# Exploring an antibody interface with ribosomal protein eL20

The target is large ribosomal subunit protein eL20 from Methanomethylophilaceae.

Target sequence: MKAFRITGTYANPRKRQDFSIEMSGIDEVAVREKALSTLGSKHKLKRREIEIESIVEVPRDQVQSHVVQYEIGE

Starting antibody Fv, with heavy (HC) and light (LC) chains each numbered sequentially: VH: EVQLQQSGPELVKPGASVKVSCKASGYTSTSLAMYWVKQNHGESLEWIAYINLDTGRTFYNQKFQGKATVTLDKSSSTAFMHLNSLTSEDSAVYYCARRYSNYLFWGQGTLVTVSA VL: QAVVTQESALTTSPGETVTLTCRSSTGTVKGLRDTNWVQEKPDHLFSGLIGVNGVRSPGVPARFSGSLTGDKAVLTITGAQTEDEAIYFCALPYSRRLVFGGGTKLTVL

Co-folded model of the target and the binder:
């Protein structure tokens, strides 16, 4: 289980919103799907309304999210 | 084995236009940002534009607004940068660069020479 | 608008350890973790060396390492070799933008 930072934009009626989130997953493909699902549910967006710009692996000591820190374990 | 292959050098007259291509091979779908970069006289680097390789959405450096237009042909995995109304100041090497995970891959560069 | 500053030139000798620095005018430690290091060799050959969070690009020799020190991103070449003579740029991504330093010309004598 690895930590990733996902960045991109999503649609908003006034203007597109930037996002930067951390997520755990086994690889970049898994975290891409997790990010699309989470953002879609949270902001009531269709997948085509979300644009992923980058997915980068984050070393354990650089993870900011306490939830992600817990999910990647000891 | 991700590679970026750019089109060959261009020699053109002032006022002309050029279209530089950048084809991705060995493509992966994990990170989709591509950047266009100008290497100026004196070897400084300047960011021109961004394009998302999934959506084709673009974002430009204000300095290059109206000068550069970036497009994507998804079927051929090829991005294009069109430079219009060329002057001698546009003579440079132009690069595409693509994010792969945590680092950037670079194309080999395209020399554009604007000469009267 | 961010200004990214690098040493203009450095000279070293084979076998020495040399450090190159990259500093941003808006330079938070957090933003500097995203620094990319790029090597330009003759004939405009650009190669990515170090990416976000200090990750080394595939095929890059282990003598190249990236780190953060105070308000600077640092590229370290441990045991410089003559083929390391090149121009080194740092690049800071800010979302869809990419800001470059002026480049450091490294001479290995």
């Amino acid at each position: 289980m690895k930590a990733f930072r996902i960045t991109g934009t999503y649609a908003n009626p006034r203007k597109r919103q930037d996002f930067s989130i951390e997520m755990s997953g086994i690889d970049e493909v898994a975290v891409r799907e997790k990010a699309l699902s989470t953002l879609g549910s949270k902001h009531k967006l269709k997948r085509r309304e979300i644009e992923i710009e980058s997915i980068v692996e984050v070393p354990r000591d650089q993870v900011q999210s306490h939830v992600v820190q817990y999910e990647i374990g000891e | 084995e991700v590679q970026l292959q750019q089109s060959g050098p261009e020699l053109v007259k002032p006022g002309a236009s050029v279209k530089v291509s950048c084809k991705a091979s060995g493509y992966t779908s994990t990170s989709l940002a591509m950047y266009w970069v100008k290497q100026n006289h004196g070897e400084s680097l300047e960011w021109i534009a961004y394009i998302n390789l999934d959506t084709g959405r673009t974002f430009y450096n204000q300095k290059f607004q109206g000068k550069a237009t970036v497009t994507l042909d998804k079927s051929s995995s090829t991005a294009f940068m069109h430079l219009n109304s060329l002057t001698s100041e546009d003579s440079a090497v132009y690069y595409c660069a693509r994010r792969y995970s945590n680092y950037l891959f670079w194309g080999q560069g395209t020399l554009v020479t604007v000469s009267a | 608008q961010a200004v990214v500053t690098q040493e203009s030139a450095l000279t070293t000798s084979p076998g020495e350890t040399v450090t190159l620095t990259c500093r941003s005018s808006t330079g938070t430690v957090k933003g500097l973790r995203d620094t990319n290091w790029v090597q330009e060799k003759p004939d405009h050959l650009f190669s990515g060396l170090i990416g976000v969070n200090g990750v080394r690009s595939p095929g890059v020799p282990a003598r190249f390492s990236g780190s953060l020190t105070g308000d600077k991103a640092v590229l370290t070449i441990t045991g410089a070799q003559t083929e390391d003579e090149a121009i080194y740029f740092c690049a800071l991504p800010y979302s869809r933008r990419l800001v470059f330093g002026g480049g450091t010309k490294l001479t290995v004598l």

Every structure and effect described here comes from computational prediction, not measurement.

## 1. LC N53R

LC N53, in CDR-L2, hydrogen bonds to the backbone of target E57 and rests against target P59 and Q62. With arginine here, predicted binding is weaker, so the starting design remains the parent sequence.

The arginine keeps only the P59 contact. HC S31 also loses its hydrogen bond to the backbone of target I55, and HC N102 comes off target V56. A long, positive side chain may fit poorly here, close to target R5.

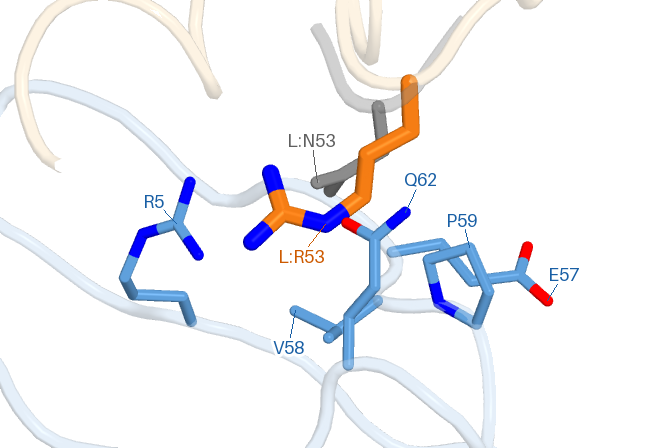
LC N53R near target R5, E57, V58, P59 and Q62, with the old side chain gray, the new one orange and target residues blue. Throughout, dashed lines are the polar contacts of just the one model drawn; the text follows the consensus of the predictions, so the two can differ.

## 2. LC V55K

LC V55, also in CDR-L2, has no consistent contact with the target. Lysine is expected to help, and this candidate becomes the parent sequence.

The lysine forms a salt bridge with target E57, probably the source of the gain: it has the reach and charge that valine lacks. Elsewhere, HC S29 and LC R33 gain contacts with target R32 and R5, respectively, while HC T30 and S31 lose hydrogen bonds and HC R99 loses its packing against target S54.

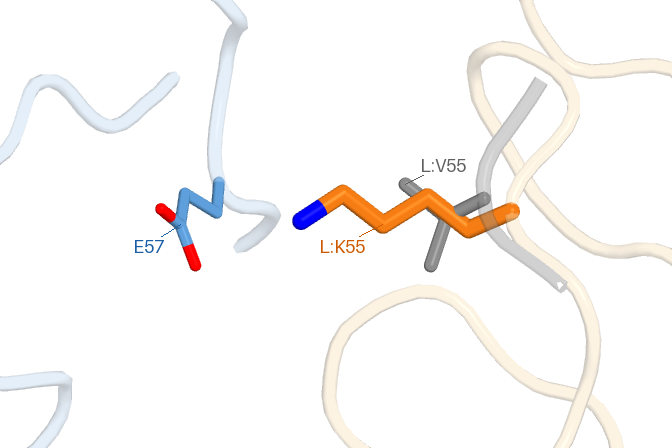
LC V55K beside target E57.

## 3. LC V52N

LC V52 in CDR-L2 lies against target V56. Asparagine leaves predicted binding about the same and is not kept.

The new side chain still meets V56, while contacts elsewhere are both gained and lost. A polar residue of roughly valine's size appears to be tolerated.

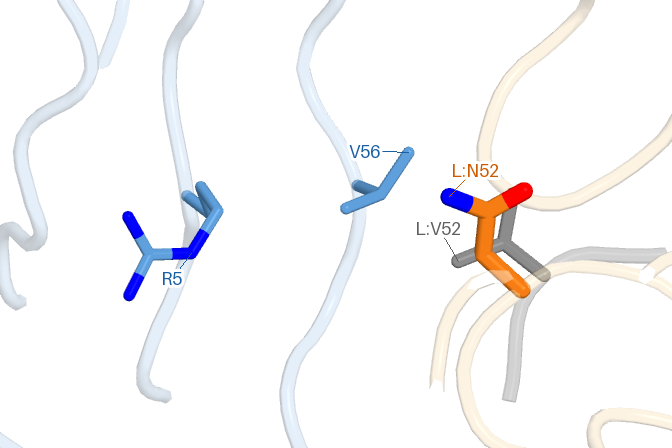
LC V52N with target R5 and V56.

## 4. LC R33N

LC R33 in CDR-L1 leans on target R5, although both are positively charged. The modelled interaction gets weaker with asparagine, so arginine stays.

Asparagine leaves R5 and only grazes target Q62. Relieving a like-charge pairing apparently does not make up for the contact that the longer side chain supplies.

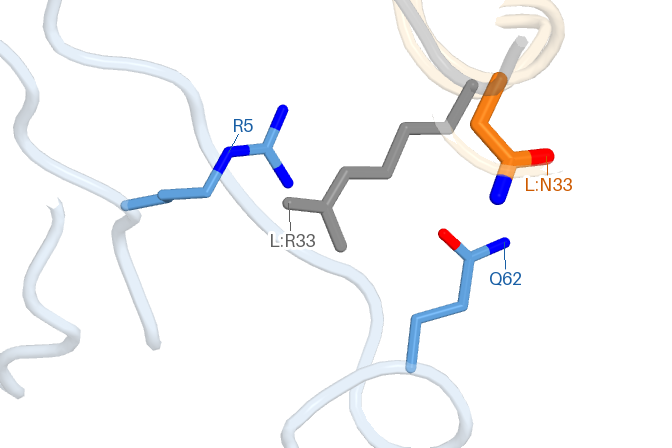
LC R33N with target R5 and Q62.

## 5. HC Y50H

HC Y50 in CDR-H2 hydrogen bonds to target E51 and sits against target E53. With histidine, the modelled interface deteriorates sharply, and the replacement is dropped.

Histidine makes no lasting target contact, and HC N52 loses its packing against E51. The smaller ring probably cannot fill the space that tyrosine occupies.

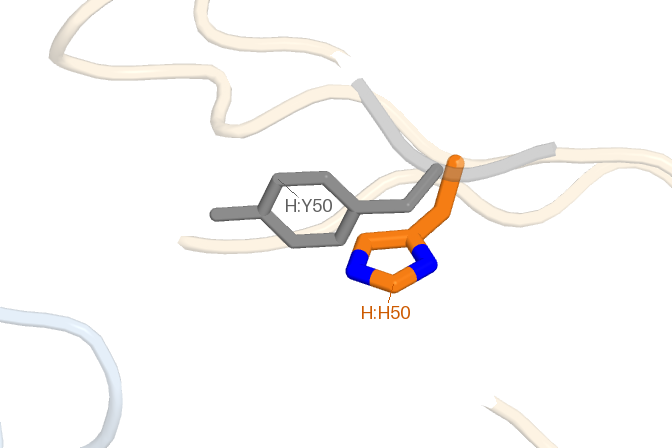
HC Y50H, with the old binder laid onto the new pose and no target residue near enough to draw.

## 6. HC S29R

HC S29 in CDR-H1 hydrogen bonds to target R32 through its own backbone. Predicted binding is essentially unchanged by arginine, and the parent sequence keeps serine.

The same hydrogen bond persists. Because it uses main-chain atoms, the identity of the side chain probably matters little.

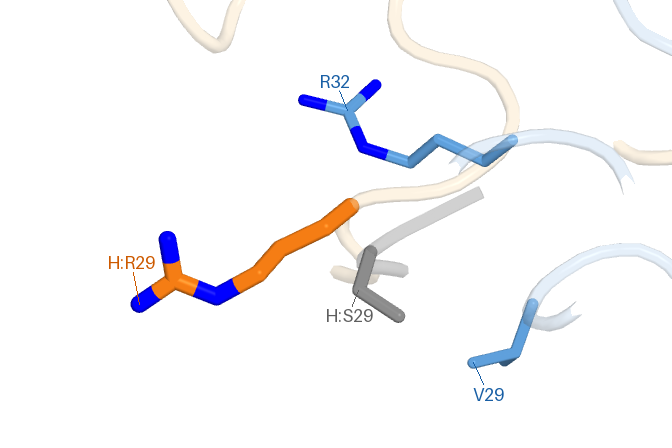
HC S29R near target V29 and R32.

## 7. HC T55S

HC T55 in CDR-H2 both hydrogen bonds to target E51 and nestles against it. Serine is expected neither to help nor to hurt, and is not adopted.

Serine preserves both contacts, suggesting that the shared hydroxyl matters more than threonine's methyl group. Target E51 loses its hydrogen bond from HC Y50 and its packing with HC N52, at no evident cost.

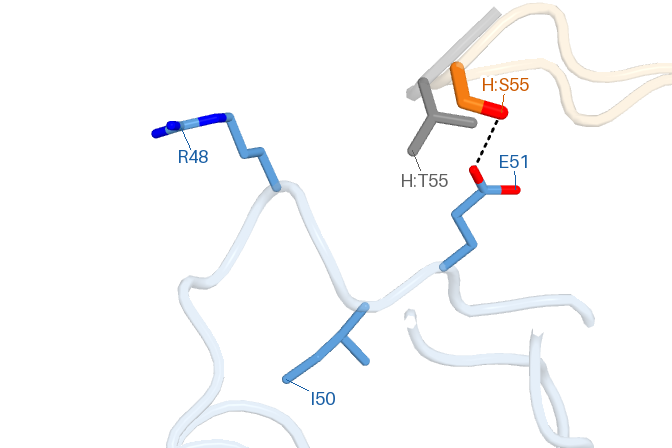
HC T55S with target R48, I50 and E51.

## 8. HC A33S + LC N53E

HC A33 in CDR-H1 only brushes target E53. LC N53 bonds to the backbone of target E57 and touches target P59 and Q62. Together, the replacements are predicted to stabilize the complex, and both enter the parent sequence.

HC S33 hydrogen bonds to the backbone of target E53. LC E53 keeps the P59 contact and trades the others for a salt bridge with target R5, while HC Y50 loses its bond to target E51. The positive R5 plausibly explains why glutamate suits a site where arginine fared poorly, but neither replacement is tested alone, so the credit cannot be divided.

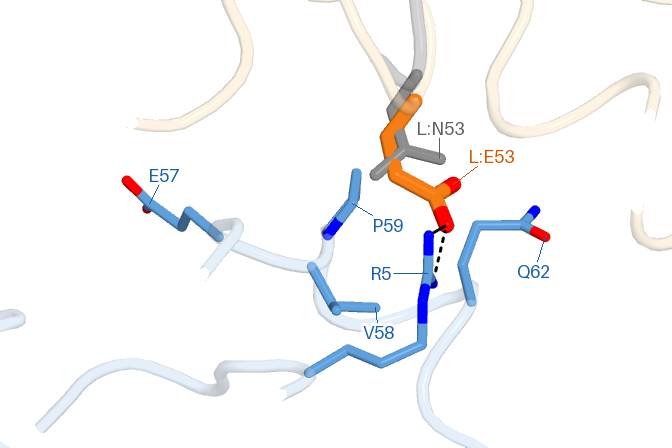
LC N53E among target R5, E57, V58, P59 and Q62.

## 9. HC L32P

HC L32 in CDR-H1 makes only glancing contact with target E53. The modelled interface improves with proline, which is carried forward.

Proline settles against E53, and its neighbours also gain packing: HC S29 with target R32, and HC T30 with target R32 and I55. Proline restricts backbone rotation, so it may hold the loop in a shape that matches this surface.

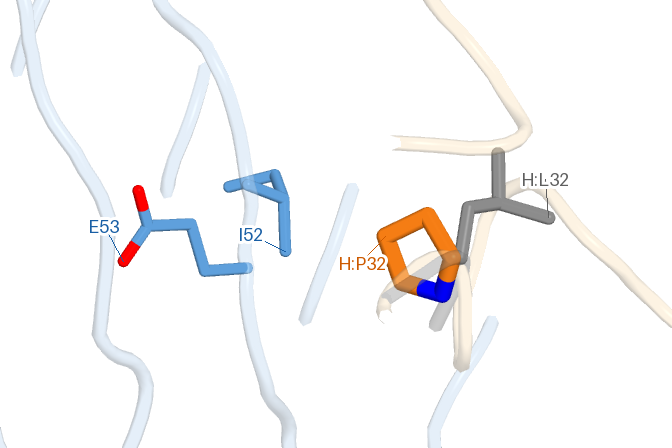
HC L32P beside target I52 and E53.

## 10. LC V52F

LC V52 still rests on target V56. Phenylalanine is expected to hurt, so valine is retained.

The ring also touches V56 but finds no new partner, and LC R33 is no longer close to target R5. These contacts do not clearly explain the decline. Since asparagine was tolerated, bulk is a likelier problem than polarity.

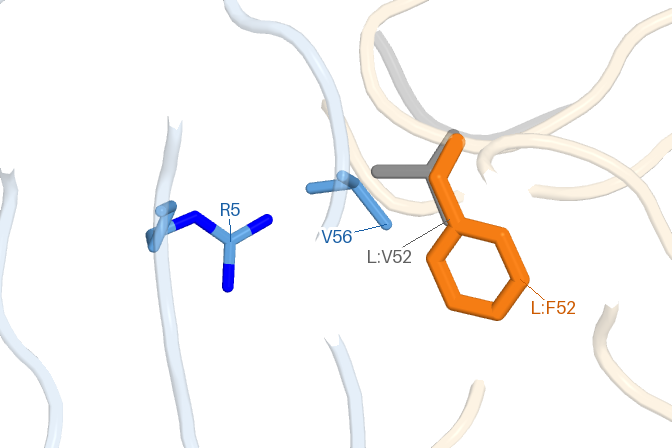
LC V52F with target R5 and V56.

## 11. HC R57L + LC R33Y

HC R57 in CDR-H2 forms a salt bridge with target E51 and lies against both that residue and the like-charged target R16. LC R33 sits near target R5 and hydrogen bonds to the backbone of target Q62. Predicted binding is far weaker with both replaced, and neither change is kept.

The antibody cannot be placed reliably on the target, so no new contacts can be described. Losing either arginine could be responsible, and this candidate alone cannot separate them.

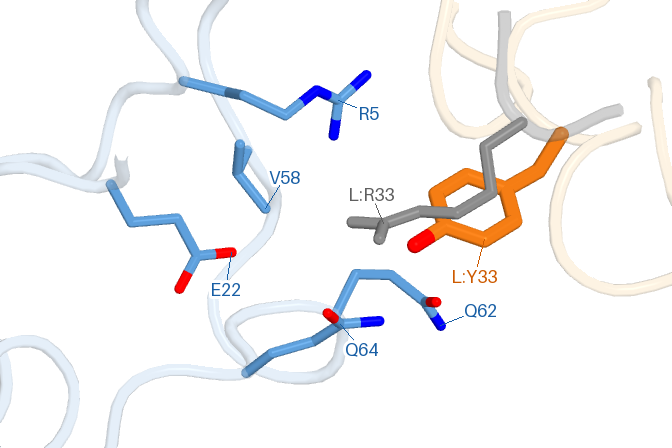
LC R33Y, with the variant laid onto the earlier pose, near target R5, E22, V58, Q62 and Q64.

## 12. HC R57Q

Here only HC R57 changes, at its site against target E51 and R16. Glutamine is predicted to destabilize the complex severely, and the parent sequence stands.

Again no dependable binding arrangement emerges. Glutamine can form hydrogen bonds but is shorter and neutral, so it may lack both the reach and the charge to serve E51. A change at this position is enough on its own to cause a large loss.

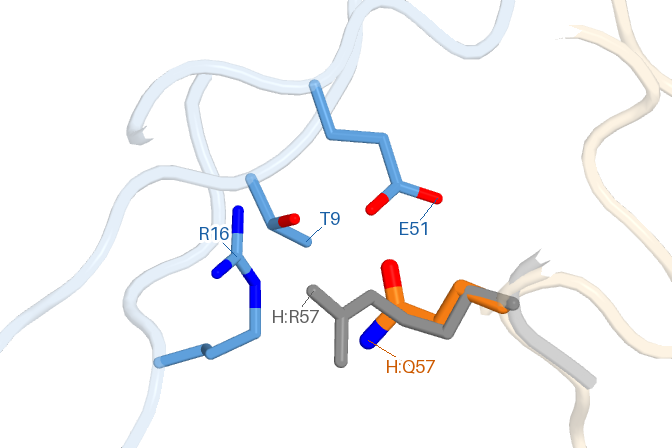
HC R57Q, with the variant superimposed on the earlier pose, near target T9, R16 and E51.

## 13. HC R99Q

HC R99 in CDR-H3 only skims target S54 and V56. With glutamine, the modelled interaction gets much weaker, so arginine remains.

Glutamine has no stable target contact, and HC N102 stops packing against target E57. So little direct contact hardly explains so large an effect. Arginine may support the loop's shape or complement the acidic residues along this face.

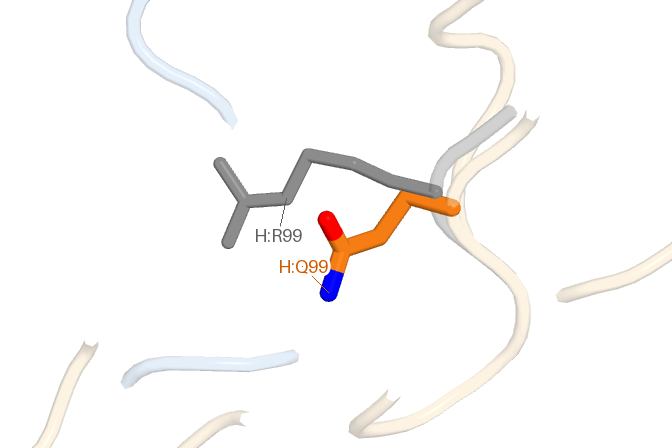
HC R99Q, with the old binder overlaid on the new pose and no target residue within drawing distance.

## 14. HC N102G

HC N102 in CDR-H3 fits against target V56 and E57 and hydrogen bonds to the E57 backbone. Glycine is expected to hurt badly and is discarded.

The antibody adopts a different pose, in which the glycine backbone bonds to the backbone of target R48. Removing the side chain probably takes away an anchor while making the loop more flexible.

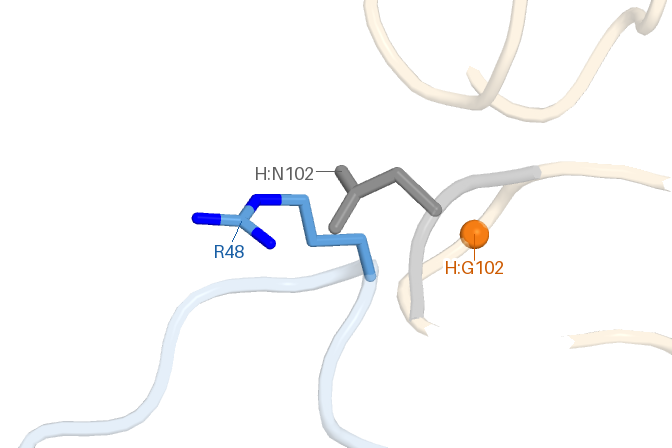
HC N102G and target R48, with the old binder laid onto the new pose.

## 15. HC Y50R

In the current parent sequence, HC Y50 makes only light contact with target E53. The modelled interface deteriorates greatly with arginine, so tyrosine stays.

The arginine forms a salt bridge with target E53, but LC R96 loses its own salt bridge and packing there, and HC N102 loses packing with target E57. The new pair seems to displace an existing one. Since histidine also fared badly, tyrosine's shape may be what counts: its hydrogen bond was dispensable in other candidates.

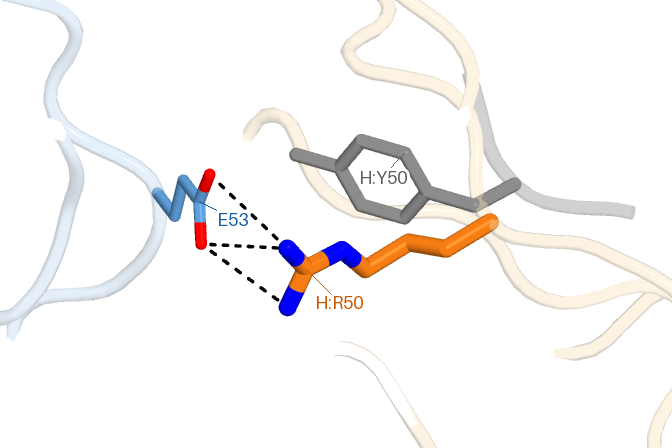
HC Y50R beside target E53.

## 16. HC N102Y

Tyrosine now replaces HC N102, which touches target V56 and E57 and bonds to the latter's backbone. Predicted binding is much weaker, and the parent sequence is unchanged.

Tyrosine keeps only the V56 contact. Despite some new packing elsewhere, HC S101 and LC R33 lose hydrogen bonds to target E28 and Q62, respectively, and LC E53 leaves target P59. Taken with glycine, this suggests a need for a compact amide that can meet the target backbone.

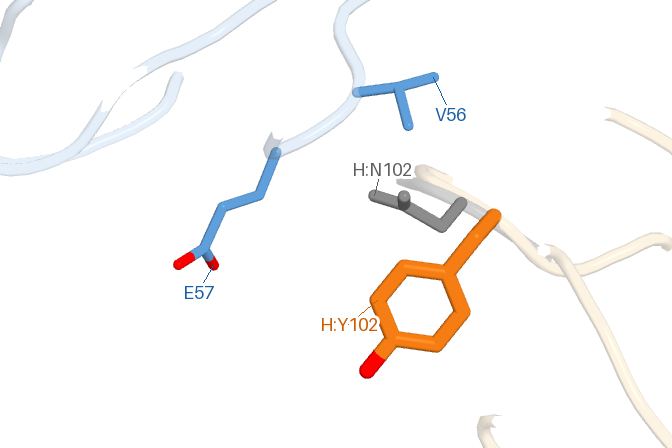
HC N102Y with target V56 and E57.

## 17. HC R57K

This replacement keeps the positive charge of HC R57, which pairs with target E51 and lies along target R16. The modelled interaction gets far weaker, and lysine is not adopted.

As with glutamine, the antibody's placement is uncertain. Charge alone therefore seems insufficient. Arginine's flat guanidinium group may be needed to engage E51 while resting against R16.

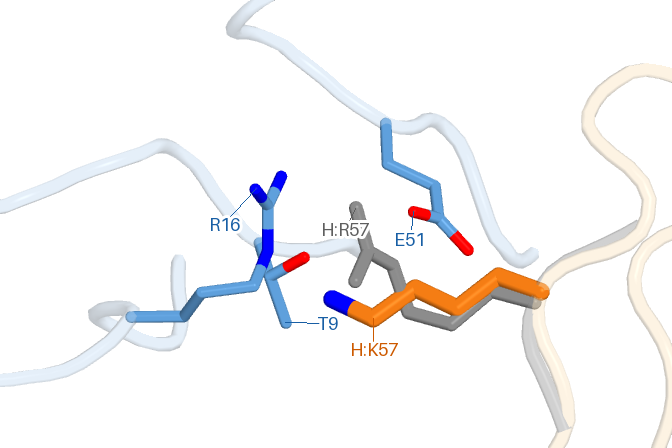
HC R57K, with the variant laid onto the earlier pose, near target T9, R16 and E51.

## 18. LC R33Q

LC R33 lies near target R5 and hydrogen bonds to the backbone of target Q62. Glutamine is predicted to destabilize the complex greatly, so arginine is kept.

The antibody shifts to another pose, where glutamine just brushes target R47. With asparagine also unfavorable, arginine's length and hydrogen bond donors seem to outweigh any repulsion from R5.

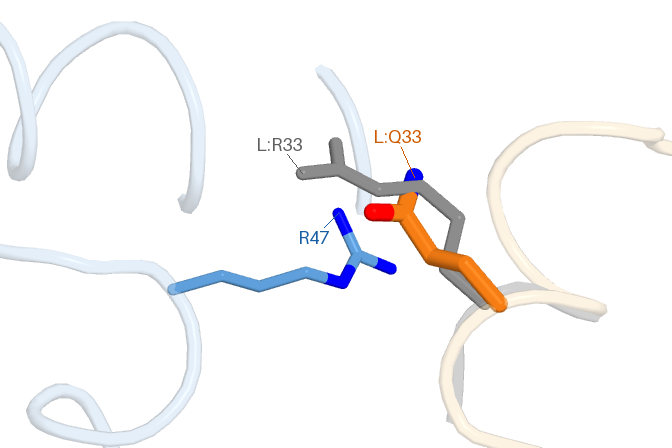
LC R33Q and target R47, with the old binder overlaid on the new pose.

## The resulting design and what the target favors

The best design carries HC L32P + HC A33S + LC N53E + LC V55K. Its predicted binding is far stronger than that of the starting antibody, and its interface is modelled with confidence.

Final sequence: VH: EVQLQQSGPELVKPGASVKVSCKASGYTSTSPSMYWVKQNHGESLEWIAYINLDTGRTFYNQKFQGKATVTLDKSSSTAFMHLNSLTSEDSAVYYCARRYSNYLFWGQGTLVTVSA VL: QAVVTQESALTTSPGETVTLTCRSSTGTVKGLRDTNWVQEKPDHLFSGLIGVEGKRSPGVPARFSGSLTGDKAVLTITGAQTEDEAIYFCALPYSRRLVFGGGTKLTVL

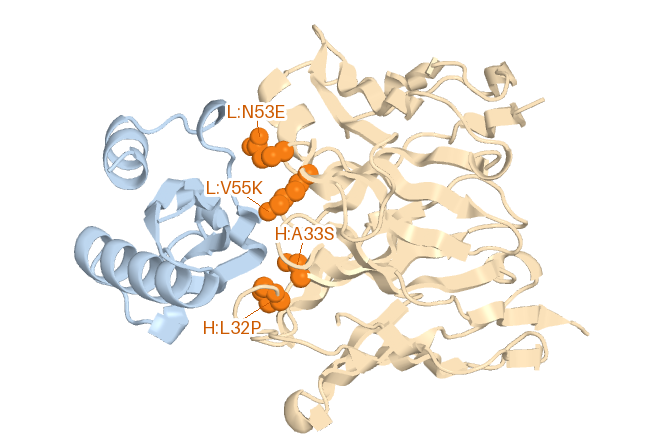
The whole final complex, with the target pale blue, the binder pale orange and side chains that differ from the start as orange spheres.

The predictions favor a binder that follows the target strand from E51 to E57, with small polar side chains reaching its backbone: HC N52 at target I52, HC S33 at target E53 and HC N102 at target E57. They favor arginine at HC 57 and a small hydroxyl residue at HC 55 for target E51. Proline at HC 32 appears to help CDR-H1 pack against the strand and the neighbouring helix.

Complementary charges surround this core. LC K55 pairs with target E57, LC D34 and LC E53 with target R5, HC D54 with target R32, and LC R96 with target D18 and E53.

The predictions also favor keeping HC Y50, HC R99 and LC R33, even though their contacts look marginal or electrostatically awkward. They disfavor a bulky ring at LC 52, arginine at LC 53, glycine or tyrosine at HC 102, even lysine at HC 57, and a new salt bridge that competes with one already in place.